# Mutating a nanobody against a DUF4351 protein

The target is a DUF4351 domain-containing protein from Nostocaceae.

Target sequence: MTTIILYKFSTLSREEIEAMLGLISEEPRAIREAREQEARSLILRQLNRRVGTIDDELQRQIQALSLEQVEALGEALLDFAAIADLEAWLQT

Starting nanobody, numbered sequentially along the chain: QVQLVETGGGLVQTGGSLRLSCKASGRKSPFHLMGWFRQAPGKERDFVAKIGLIREKTTYADSVKGRFTISRDNASNMVYLLMNNLKPEDTAVYYCAAPSYSPGPGIEPEDYAYWGQGTQVTVSS

Computed backbone of the complex, before any changes:
């Protein structure tokens, strides 16, 4: 429920992203999967704020990431300056 | 704090095989890129192989392509280098490396922030 919704309008710190993902992992499986999808949506909004509009293909790639990959993206986005940084990160 | 620890080095005859392992600790999220480098006596550290996180895209130096295979296990934070058909010119200290969060190309030592202690590989004729 929870801390993910509370961050939709602000840039998140590394500690906040890590806390959000840790909280998701403690929930029952069905609830965790729904909250993982919400976490991906929040990460997309944070990316939009940092690097601008994200096209449909990039959004699809982000929606397909595993939880551990979403965690890694959440930490990496703190250093993105342009959409090209996201594109390069996704091609690793 | 981040630590990388290599294991699996040793002495092997020409044509032989070794598998190097690198355990990463001190960081909860997986690294977006992991690499292997090697340094022969009197030489600079040379790129050997790298592997990405998202597509697990692999890149190899020309001198090892077809003989070496890099792989990773993100659940255990392990990276491996399987070295087949070893030659005397493969003799070197092998280093595992990982970048900080910045997206560098990963083929130069300067692209990497964290390094292991190295493991010696010696290929005898």
């Amino acid at each position: 429920m929870t801390t993910i919704i509370l961050y939709k309008f602000s840039t998140l710190s590394r500690e906040e992203i890590e806390a959000m993902l840790g909280l998701i992992s403690e929930e029952p499986r069905a609830i965790r999967e729904a909250r993982e999808q919400e976490a991906r949506s929040l990460i997309l909004r944070q990316l939009n704020r940092r690097v601008g509009t994200i096209d449909d293909e990039l959004q699809r790639q982000i929606q397909a990431l595993s939880l551990e990959q979403v965690e890694a993206l959440g930490e990496a986005l703190l250093d993105f300056a342009a959409i090209a940084d996201l594109e390069a990160w996704l091609q690793t | 704090q981040v630590q990388l620890v290599e294991t699996g080095g040793g002495l092997v005859q020409t044509g032989g095989s070794l598998r190097l392992s690198c355990k990463a600790s001190g960081r909860k999220s997986p690294f977006h890129l992991m690499g292997w480098f090697r340094q022969a006596p009197g030489k600079e550290r040379d790129f050997v192989a790298k592997i990405g996180l998202i597509r697990e895209k692999t890149t190899y130096a020309d001198s090892v392509k077809g003989r070496f295979t890099i792989s990773r296990d993100n659940a255990s934070n392990m990276v491996y280098l399987l070295m087949n058909n070893l030659k005397p010119e493969d003799t070197a200290v092998y280093y595992c490396a990982a970048p900080s969060y910045s997206p560098g190309p990963g083929i130069e030592p300067e692209d990497y922030a964290y390094w292991g202690q190295g493991t010696q590989v010696t290929v005898s004729s």

All structures and binding effects described here are computed, and none has been measured.

## Design 1: Phe52, Gln55 and Gly56

With phenylalanine in place of Gly52, glutamine in place of Arg55 and glycine in place of Glu56, the binder's predicted engagement of the target wanes. All three sit in CDR2, the second binding loop, where Arg55 hydrogen-bonds to target Gln91 and Thr92. The variant cannot be placed reliably, so the cause is unclear. The starting nanobody remains the template, the best design so far.

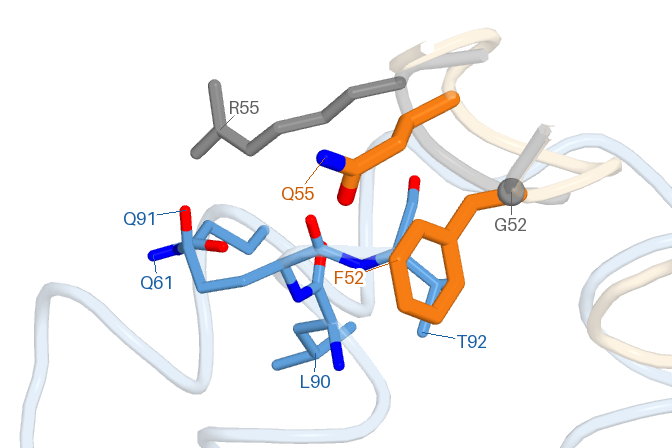
Gln55 and Phe52 are overlaid on the earlier pose near target Gln91 and Thr92, with old side chains gray, new ones orange and target residues blue. Throughout, dashed lines are the polar contacts of just the one model drawn; the discussion ignores those that don't recur across predictions.

## Design 2: Val54

Once valine stands in place of Ile54, the binder is predicted to bind more strongly. The shorter side chain gives up target Leu65 and Gln69 but still rests on Trp89 and Leu90. Binder Leu53 now reaches Trp89 too, suggesting that the trim lets its neighbor settle, although binder His32 loses a hydrogen bond. This becomes the template.

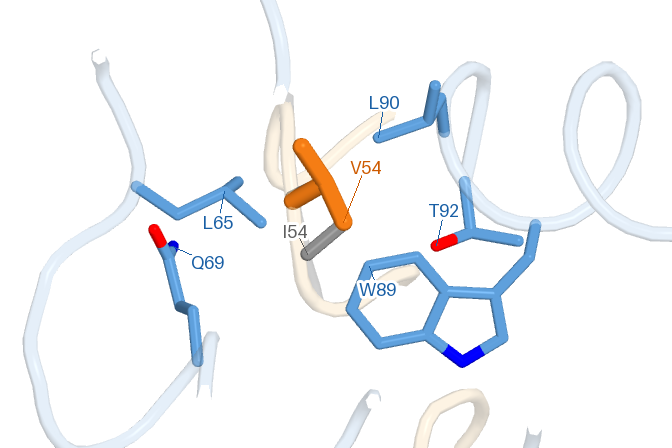
Valine replaces Ile54 near target Leu65, Trp89 and Leu90.

## Design 3: Ile53 and Met101

Isoleucine in place of Leu53 and methionine in place of Tyr101 produce predicted binding equivalent to the template's. Ile53 adds contact with target Ala72, while Met101, in CDR3, keeps target Asp79 but loses Ala76 and the hydrogen bond to Glu75. Gain and loss may cancel, and neither mutation is kept.

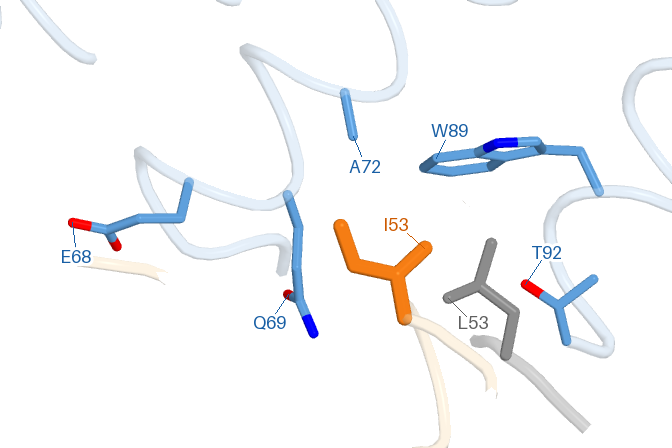
Isoleucine replaces Leu53 near target Gln69, Ala72 and Trp89.

## Design 4: Ala53 and Phe101

Put alanine in place of Leu53 and phenylalanine in place of Tyr101, and the binder is expected to bind far worse. No dependable pose emerges. Shrinking the side chain against target Gln69 and Trp89 while removing a hydroxyl near target Glu75 may loosen two loops at once. The template stands.

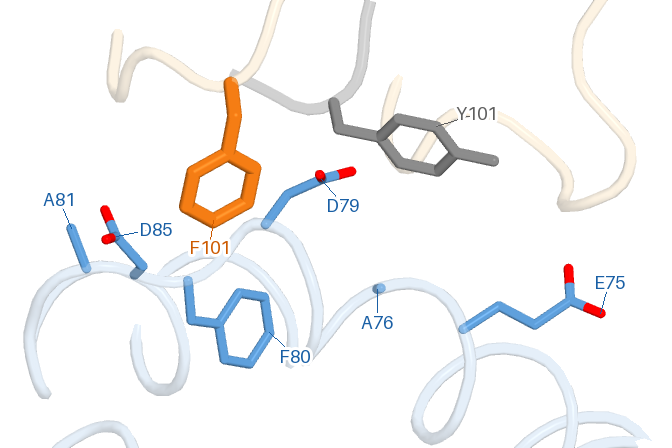
Phenylalanine replaces Tyr101 near target Glu75, Ala76 and Asp79.

## Design 5: Lys55, Gly56 and Val99

For lysine in place of Arg55, glycine in place of Glu56 and valine in place of Pro99, the predicted change in binding is an increase. Binder positions 55 and 56 keep their backbone bonds to target Thr92, and position 99 still makes no lasting contact. Binder His32 and Lys57 gain contacts with Thr92, while Tyr101 lets go of target Glu75. A closer fit around the target's last residue may explain the gain, and all three mutations carry forward.

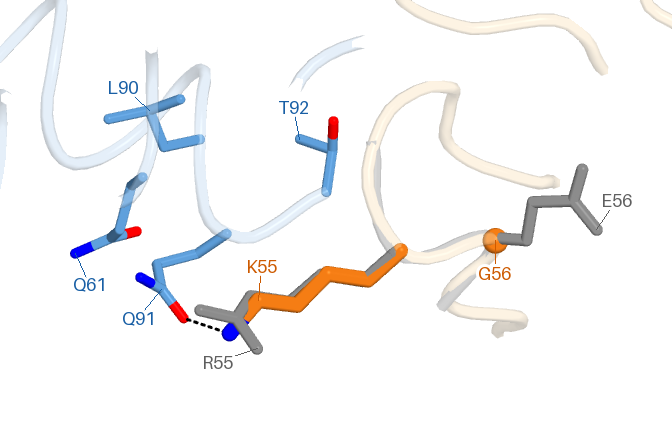
Lys55 and Gly56 replace arginine and glutamate near target Gln91 and Thr92.

## Design 6: Ile53 and Asp100

Predicted engagement intensifies with isoleucine in place of Leu53 and aspartate in place of Ser100. Ile53 again adds target Ala72. Where serine only grazed the surface, Asp100 forms a salt bridge with target Arg14, though it also lies against the like-charged Glu75. Either mutation could be responsible, and both enter the template.

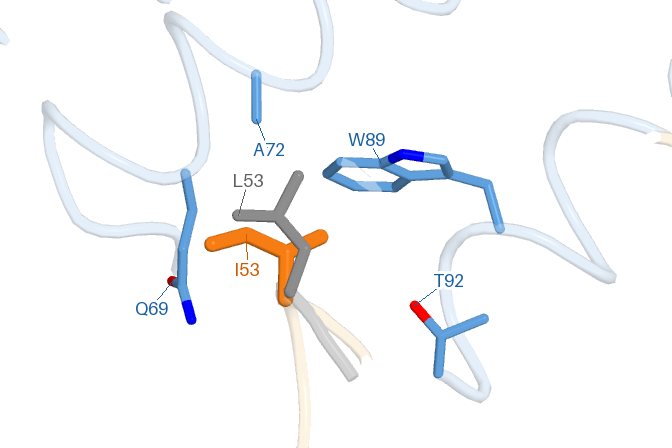
Isoleucine replaces Leu53 beside target Gln69, Ala72 and Trp89.

## Design 7: Asn32 and Ile54

After receiving asparagine in place of His32 and isoleucine in place of Val54, the binder is predicted to bind about as strongly as before. Asn32, in CDR1, adds a hydrogen bond to target Thr92, and Ile54 leans on target Gln69. Binder Gly56 and Lys57 each lose a contact with Thr92, perhaps offsetting this. The template is unchanged.

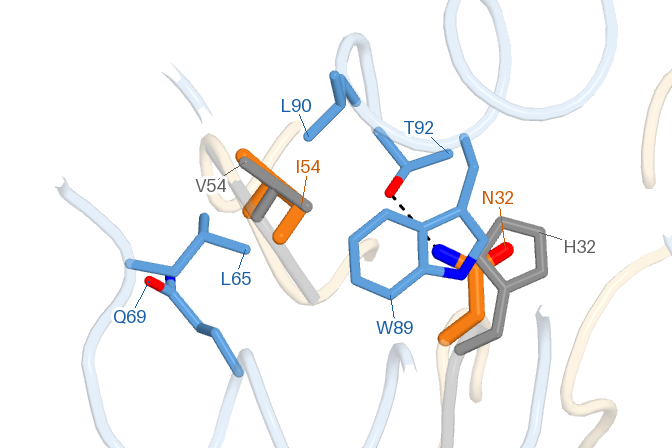
Ile54 and Asn32 replace valine and histidine near target Gln69, Trp89 and Thr92.

## Design 8: Gly29 and Phe52

Compared with the template, glycine in place of Ser29 and phenylalanine in place of Gly52 give equivalent modelled binding. Gly29 largely withdraws from target Glu71 and Glu75. Phe52 settles against target Thr92, while binder Gly56 and Lys57 lose contacts there. A ring can apparently fit at position 52 in this setting, but neither mutation is retained.

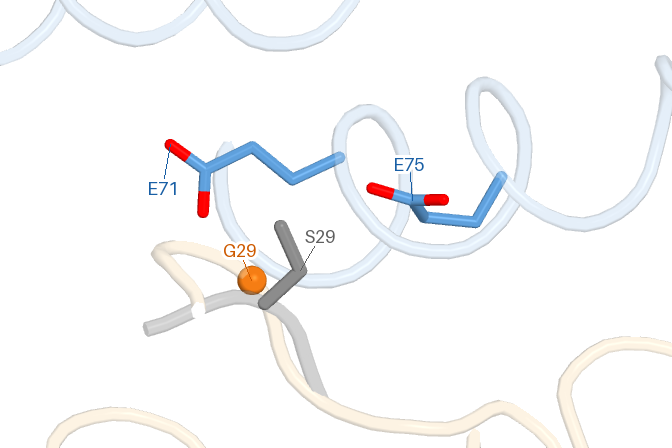
Glycine replaces Ser29 near target Glu71 and Glu75.

## Design 9: Arg108

Take arginine in place of Glu108: the binder is expected to bind about the same. Neither residue holds a contact with the target, which probably explains why even a charge reversal in this part of CDR3 matters little. The template keeps glutamate.

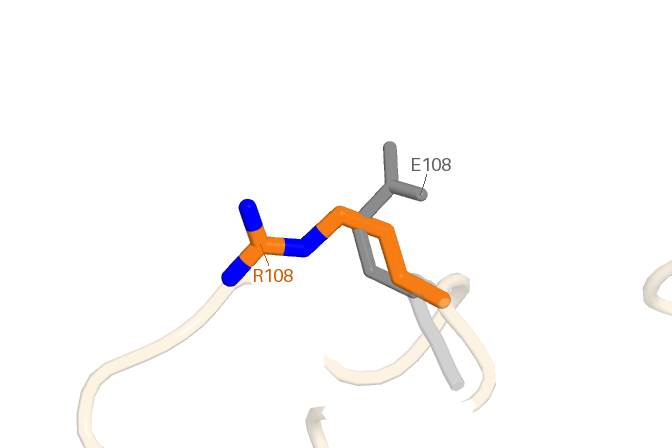
Arginine replaces Glu108, with no target residue close enough to draw.

## Design 10: Asn32, Ala53 and Ser113

For asparagine in place of His32, alanine in place of Ile53 and serine in place of Ala113, the computed change in binding is essentially none. Ala53 loses its packing against target Gln69, Ala72 and Trp89 but keeps its backbone bond to Gln69. Asn32 bonds to target Thr92, and binder Pro30 and Tyr101 reach target Ala72 and Trp89 respectively, possibly compensating. Position 113 stays off the interface, and nothing carries forward.

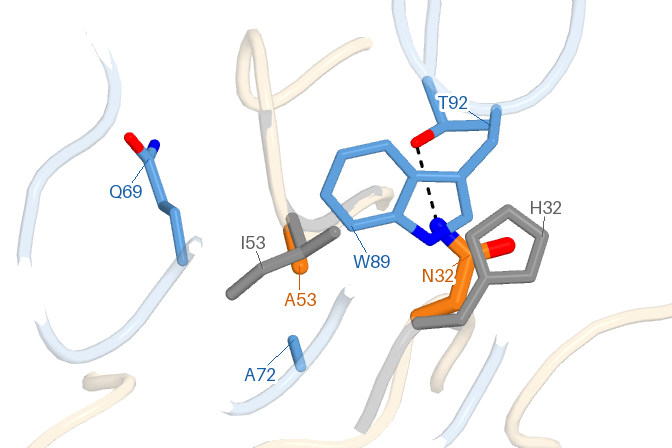
Ala53 and Asn32 replace isoleucine and histidine near target Gln69, Trp89 and Thr92.

## Design 11: Thr28

With threonine in place of Lys28, predicted engagement persists about unchanged. The binder's lysine has no stable partner and threonine only brushes target Glu71, so this position seems peripheral. The template stays.

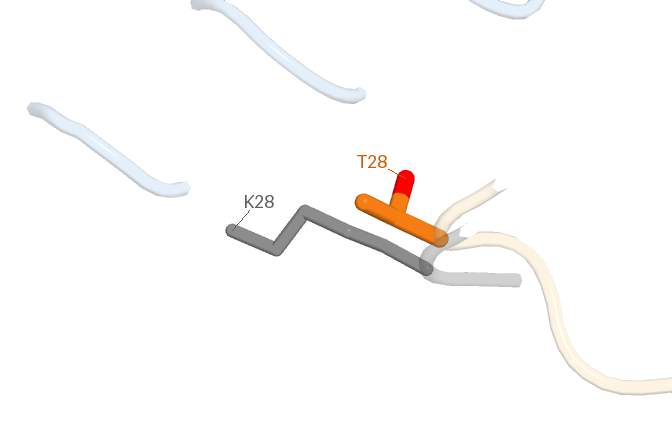
Threonine replaces Lys28, with no target residue near enough to show.

## Design 12: Leu30 and Ser52

Once it has leucine in place of Pro30 and serine in place of Gly52, the binder is predicted to bind far more weakly. In the template, Pro30 rests on target Glu68 and Gly52 skims target Thr92. Proline and glycine both have unusual backbone preferences, so loop shape may suffer, but there is no reliable pose to check. The pair is dropped.

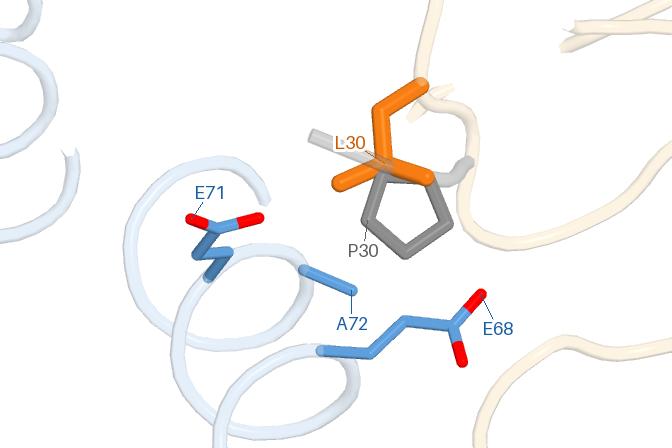
Leucine replaces Pro30 near target Glu68, Glu71 and Ala72.

## Design 13: Glu52 and Phe101

Glutamate in place of Gly52 and phenylalanine in place of Tyr101 produce much looser predicted binding than the template. By now Tyr101 lies against target Ala76, Asp79, Phe80 and Asp85, hydrogen-bonding to the last. Phenylalanine lacks the hydroxyl, and glutamate brings charge near target Thr92. Without a trustworthy pose, neither can be singled out, and both are discarded.

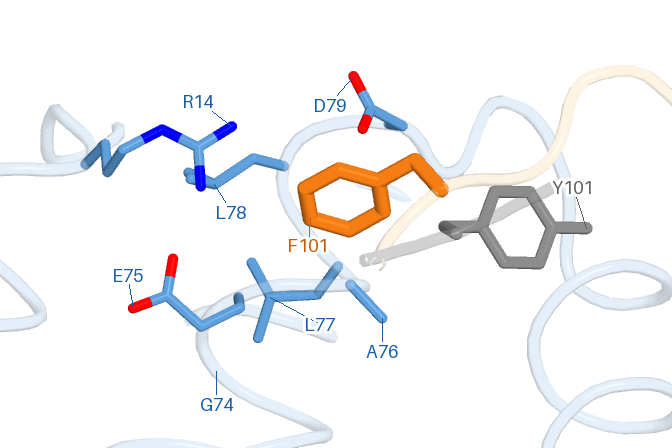
Phenylalanine in place of Tyr101 is overlaid on the earlier pose near target Glu75, Ala76 and Asp79.

## Design 14: Lys30 and Leu55

Put lysine in place of Pro30 and leucine in place of Lys55, and the binder is expected to bind worse. Lys30 keeps target Glu68 and adds Ala72, but Leu55 loses the hydrogen bonds to target Gln91 and Thr92. Binder Arg27 also leaves target Glu75. Lost polar bonds or lost proline rigidity could be the cost, and the template stands.

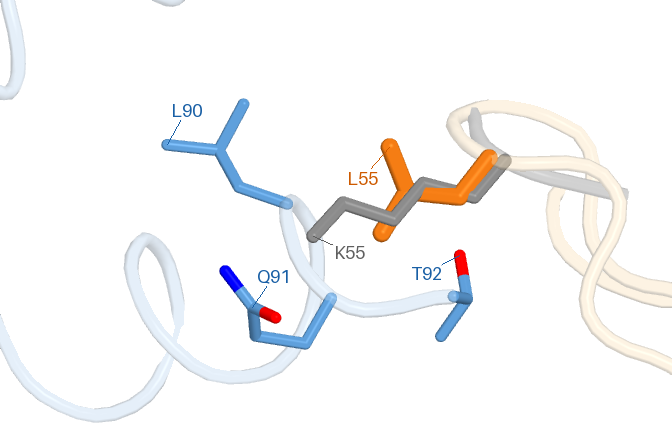
Leucine replaces Lys55 near target Leu90, Gln91 and Thr92.

## Design 15: Ile54, Glu56 and Ile100

For isoleucine in place of Val54, glutamate in place of Gly56 and isoleucine in place of Asp100, the predicted change in binding is a decrease. Ile54 regains packing with target Leu65 and Gln69, Glu56 keeps the backbone bond to target Thr92, and Ile100 forfeits the salt bridge to target Arg14. That loss may contribute, as may undoing the mutation from design 2. None is kept.

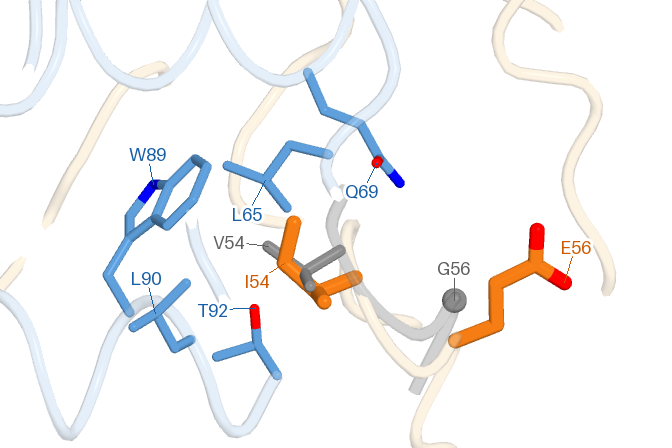
Ile54 and Glu56 replace valine and glycine near target Leu65, Gln69 and Thr92.

## Design 16: Asn32, Ala53 and Phe101

With asparagine in place of His32, alanine in place of Ile53 and phenylalanine in place of Tyr101, modelled engagement holds roughly steady. Asn32 again bonds to target Thr92, and Ala53 sheds its packing. Phe101 loses the hydrogen bond to target Asp85 but keeps the ring's contacts, suggesting that the hydroxyl is dispensable here. Ala53 and Phe101 fared far worse in design 4, so the surrounding sequence appears to matter. The template is unchanged.

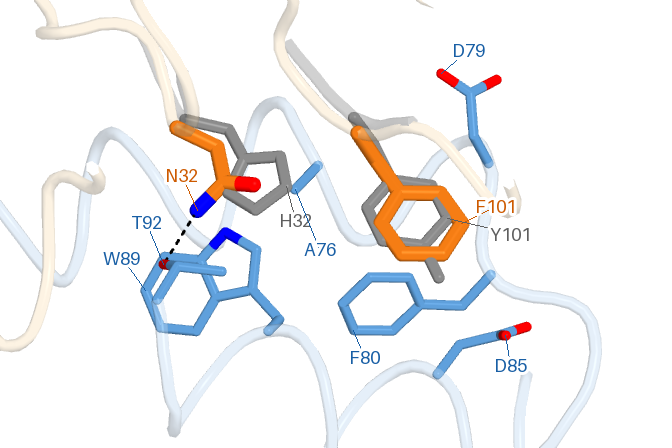
Phe101 and Asn32 replace tyrosine and histidine near target Phe80, Asp85 and Thr92.

## Design 17: Gly32 and Ser113

After receiving glycine in place of His32 and serine in place of Ala113, the binder is predicted to bind more strongly. Gly32 retains little contact with target Trp89 and Thr92, but binder Tyr101 gains Trp89 and Asp100 gains target Ala76. Removing histidine may let CDR3 settle closer, although an indirect effect of Ser113, outside the interface, cannot be excluded. Both join the template.

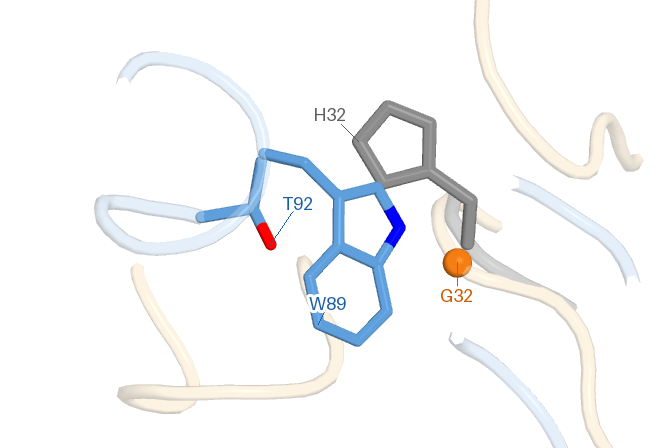
Glycine replaces His32 near target Trp89 and Thr92.

## Design 18: Glu52, Leu53 and Tyr56

Against the template, glutamate in place of Gly52, leucine in place of Ile53 and tyrosine in place of Gly56 give far looser predicted binding. Leucine has fitted against target Gln69 and Trp89 before, so replacing both glycines near target Thr92 is a plausible cause. No credible pose is available to confirm it, and all three are dropped.

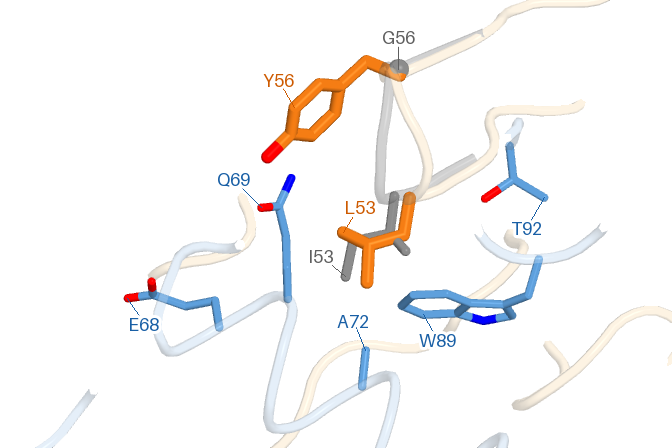
Leu53 and Tyr56 are overlaid on the earlier pose near target Gln69, Trp89 and Thr92.

## Design 19: Gln52 and Trp101

Take glutamine in place of Gly52 and tryptophan in place of Tyr101: the binder is expected to bind far worse. Gln52 presses on target Thr92, while Trp101 adds target Ala88 but loses the hydrogen bond to Asp85. Binder Val54 and Lys55 lose bonds to target Thr92 and Gln91 respectively, suggesting that added bulk at either site displaces CDR2. The template stands.

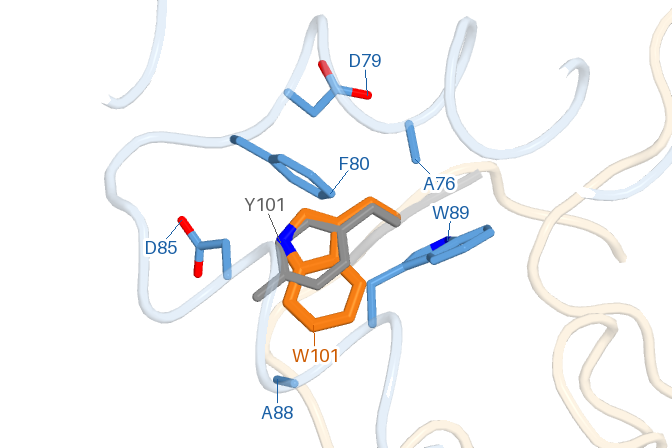
Tryptophan replaces Tyr101 near target Asp85, Ala88 and Trp89.

## What this target wants from a binder

Design 17 is the best overall, with far better predicted binding than the start and a confidently modelled interface. Its new residues are Gly32, Ile53, Val54, Lys55, Gly56, Val99, Asp100 and Ser113.

Final sequence: QVQLVETGGGLVQTGGSLRLSCKASGRKSPFGLMGWFRQAPGKERDFVAKIGIVKGKTTYADSVKGRFTISRDNASNMVYLLMNNLKPEDTAVYYCAAVDYSPGPGIEPEDYSYWGQGTQVTVSS

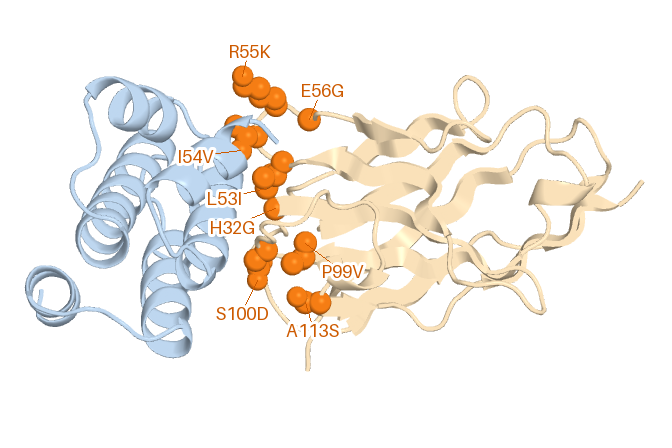
The final complex shows the target in pale blue and the binder in pale orange, with changed side chains as orange spheres.

The predictions favor a CDR2 that combines compact hydrophobic side chains with backbone hydrogen bonds. Binder Ile53 and Val54 together cover target Ala72, Trp89 and Leu90, and valine at 54 is the only improvement traced to a single mutation. The backbone of binder residues 54 to 56 bonds to target Thr92, while a long polar side chain at 55 reaches target Gln91.

In CDR3, they favor tyrosine at 101 against target Ala76, Asp79, Phe80, Asp85 and Trp89, though phenylalanine and methionine are tolerated in some combinations. Aspartate at 100 and glycine at 32 each accompany gains, but the salt bridge to target Arg14 is absent from the final model. In CDR1, Arg27 and Ser29 offer positive and polar partners to target Glu75, and Pro30 rests on target Glu68.

The predictions argue for caution in replacing binder Pro30, putting hydrophobic residues at 55 or 100, or enlarging Gly52 and Gly56. These warnings all come from combined mutations, and Phe52 is tolerated once. Above all, they discourage adding bulk at the expense of the hydrogen bonds between CDR2 and the end of the target chain.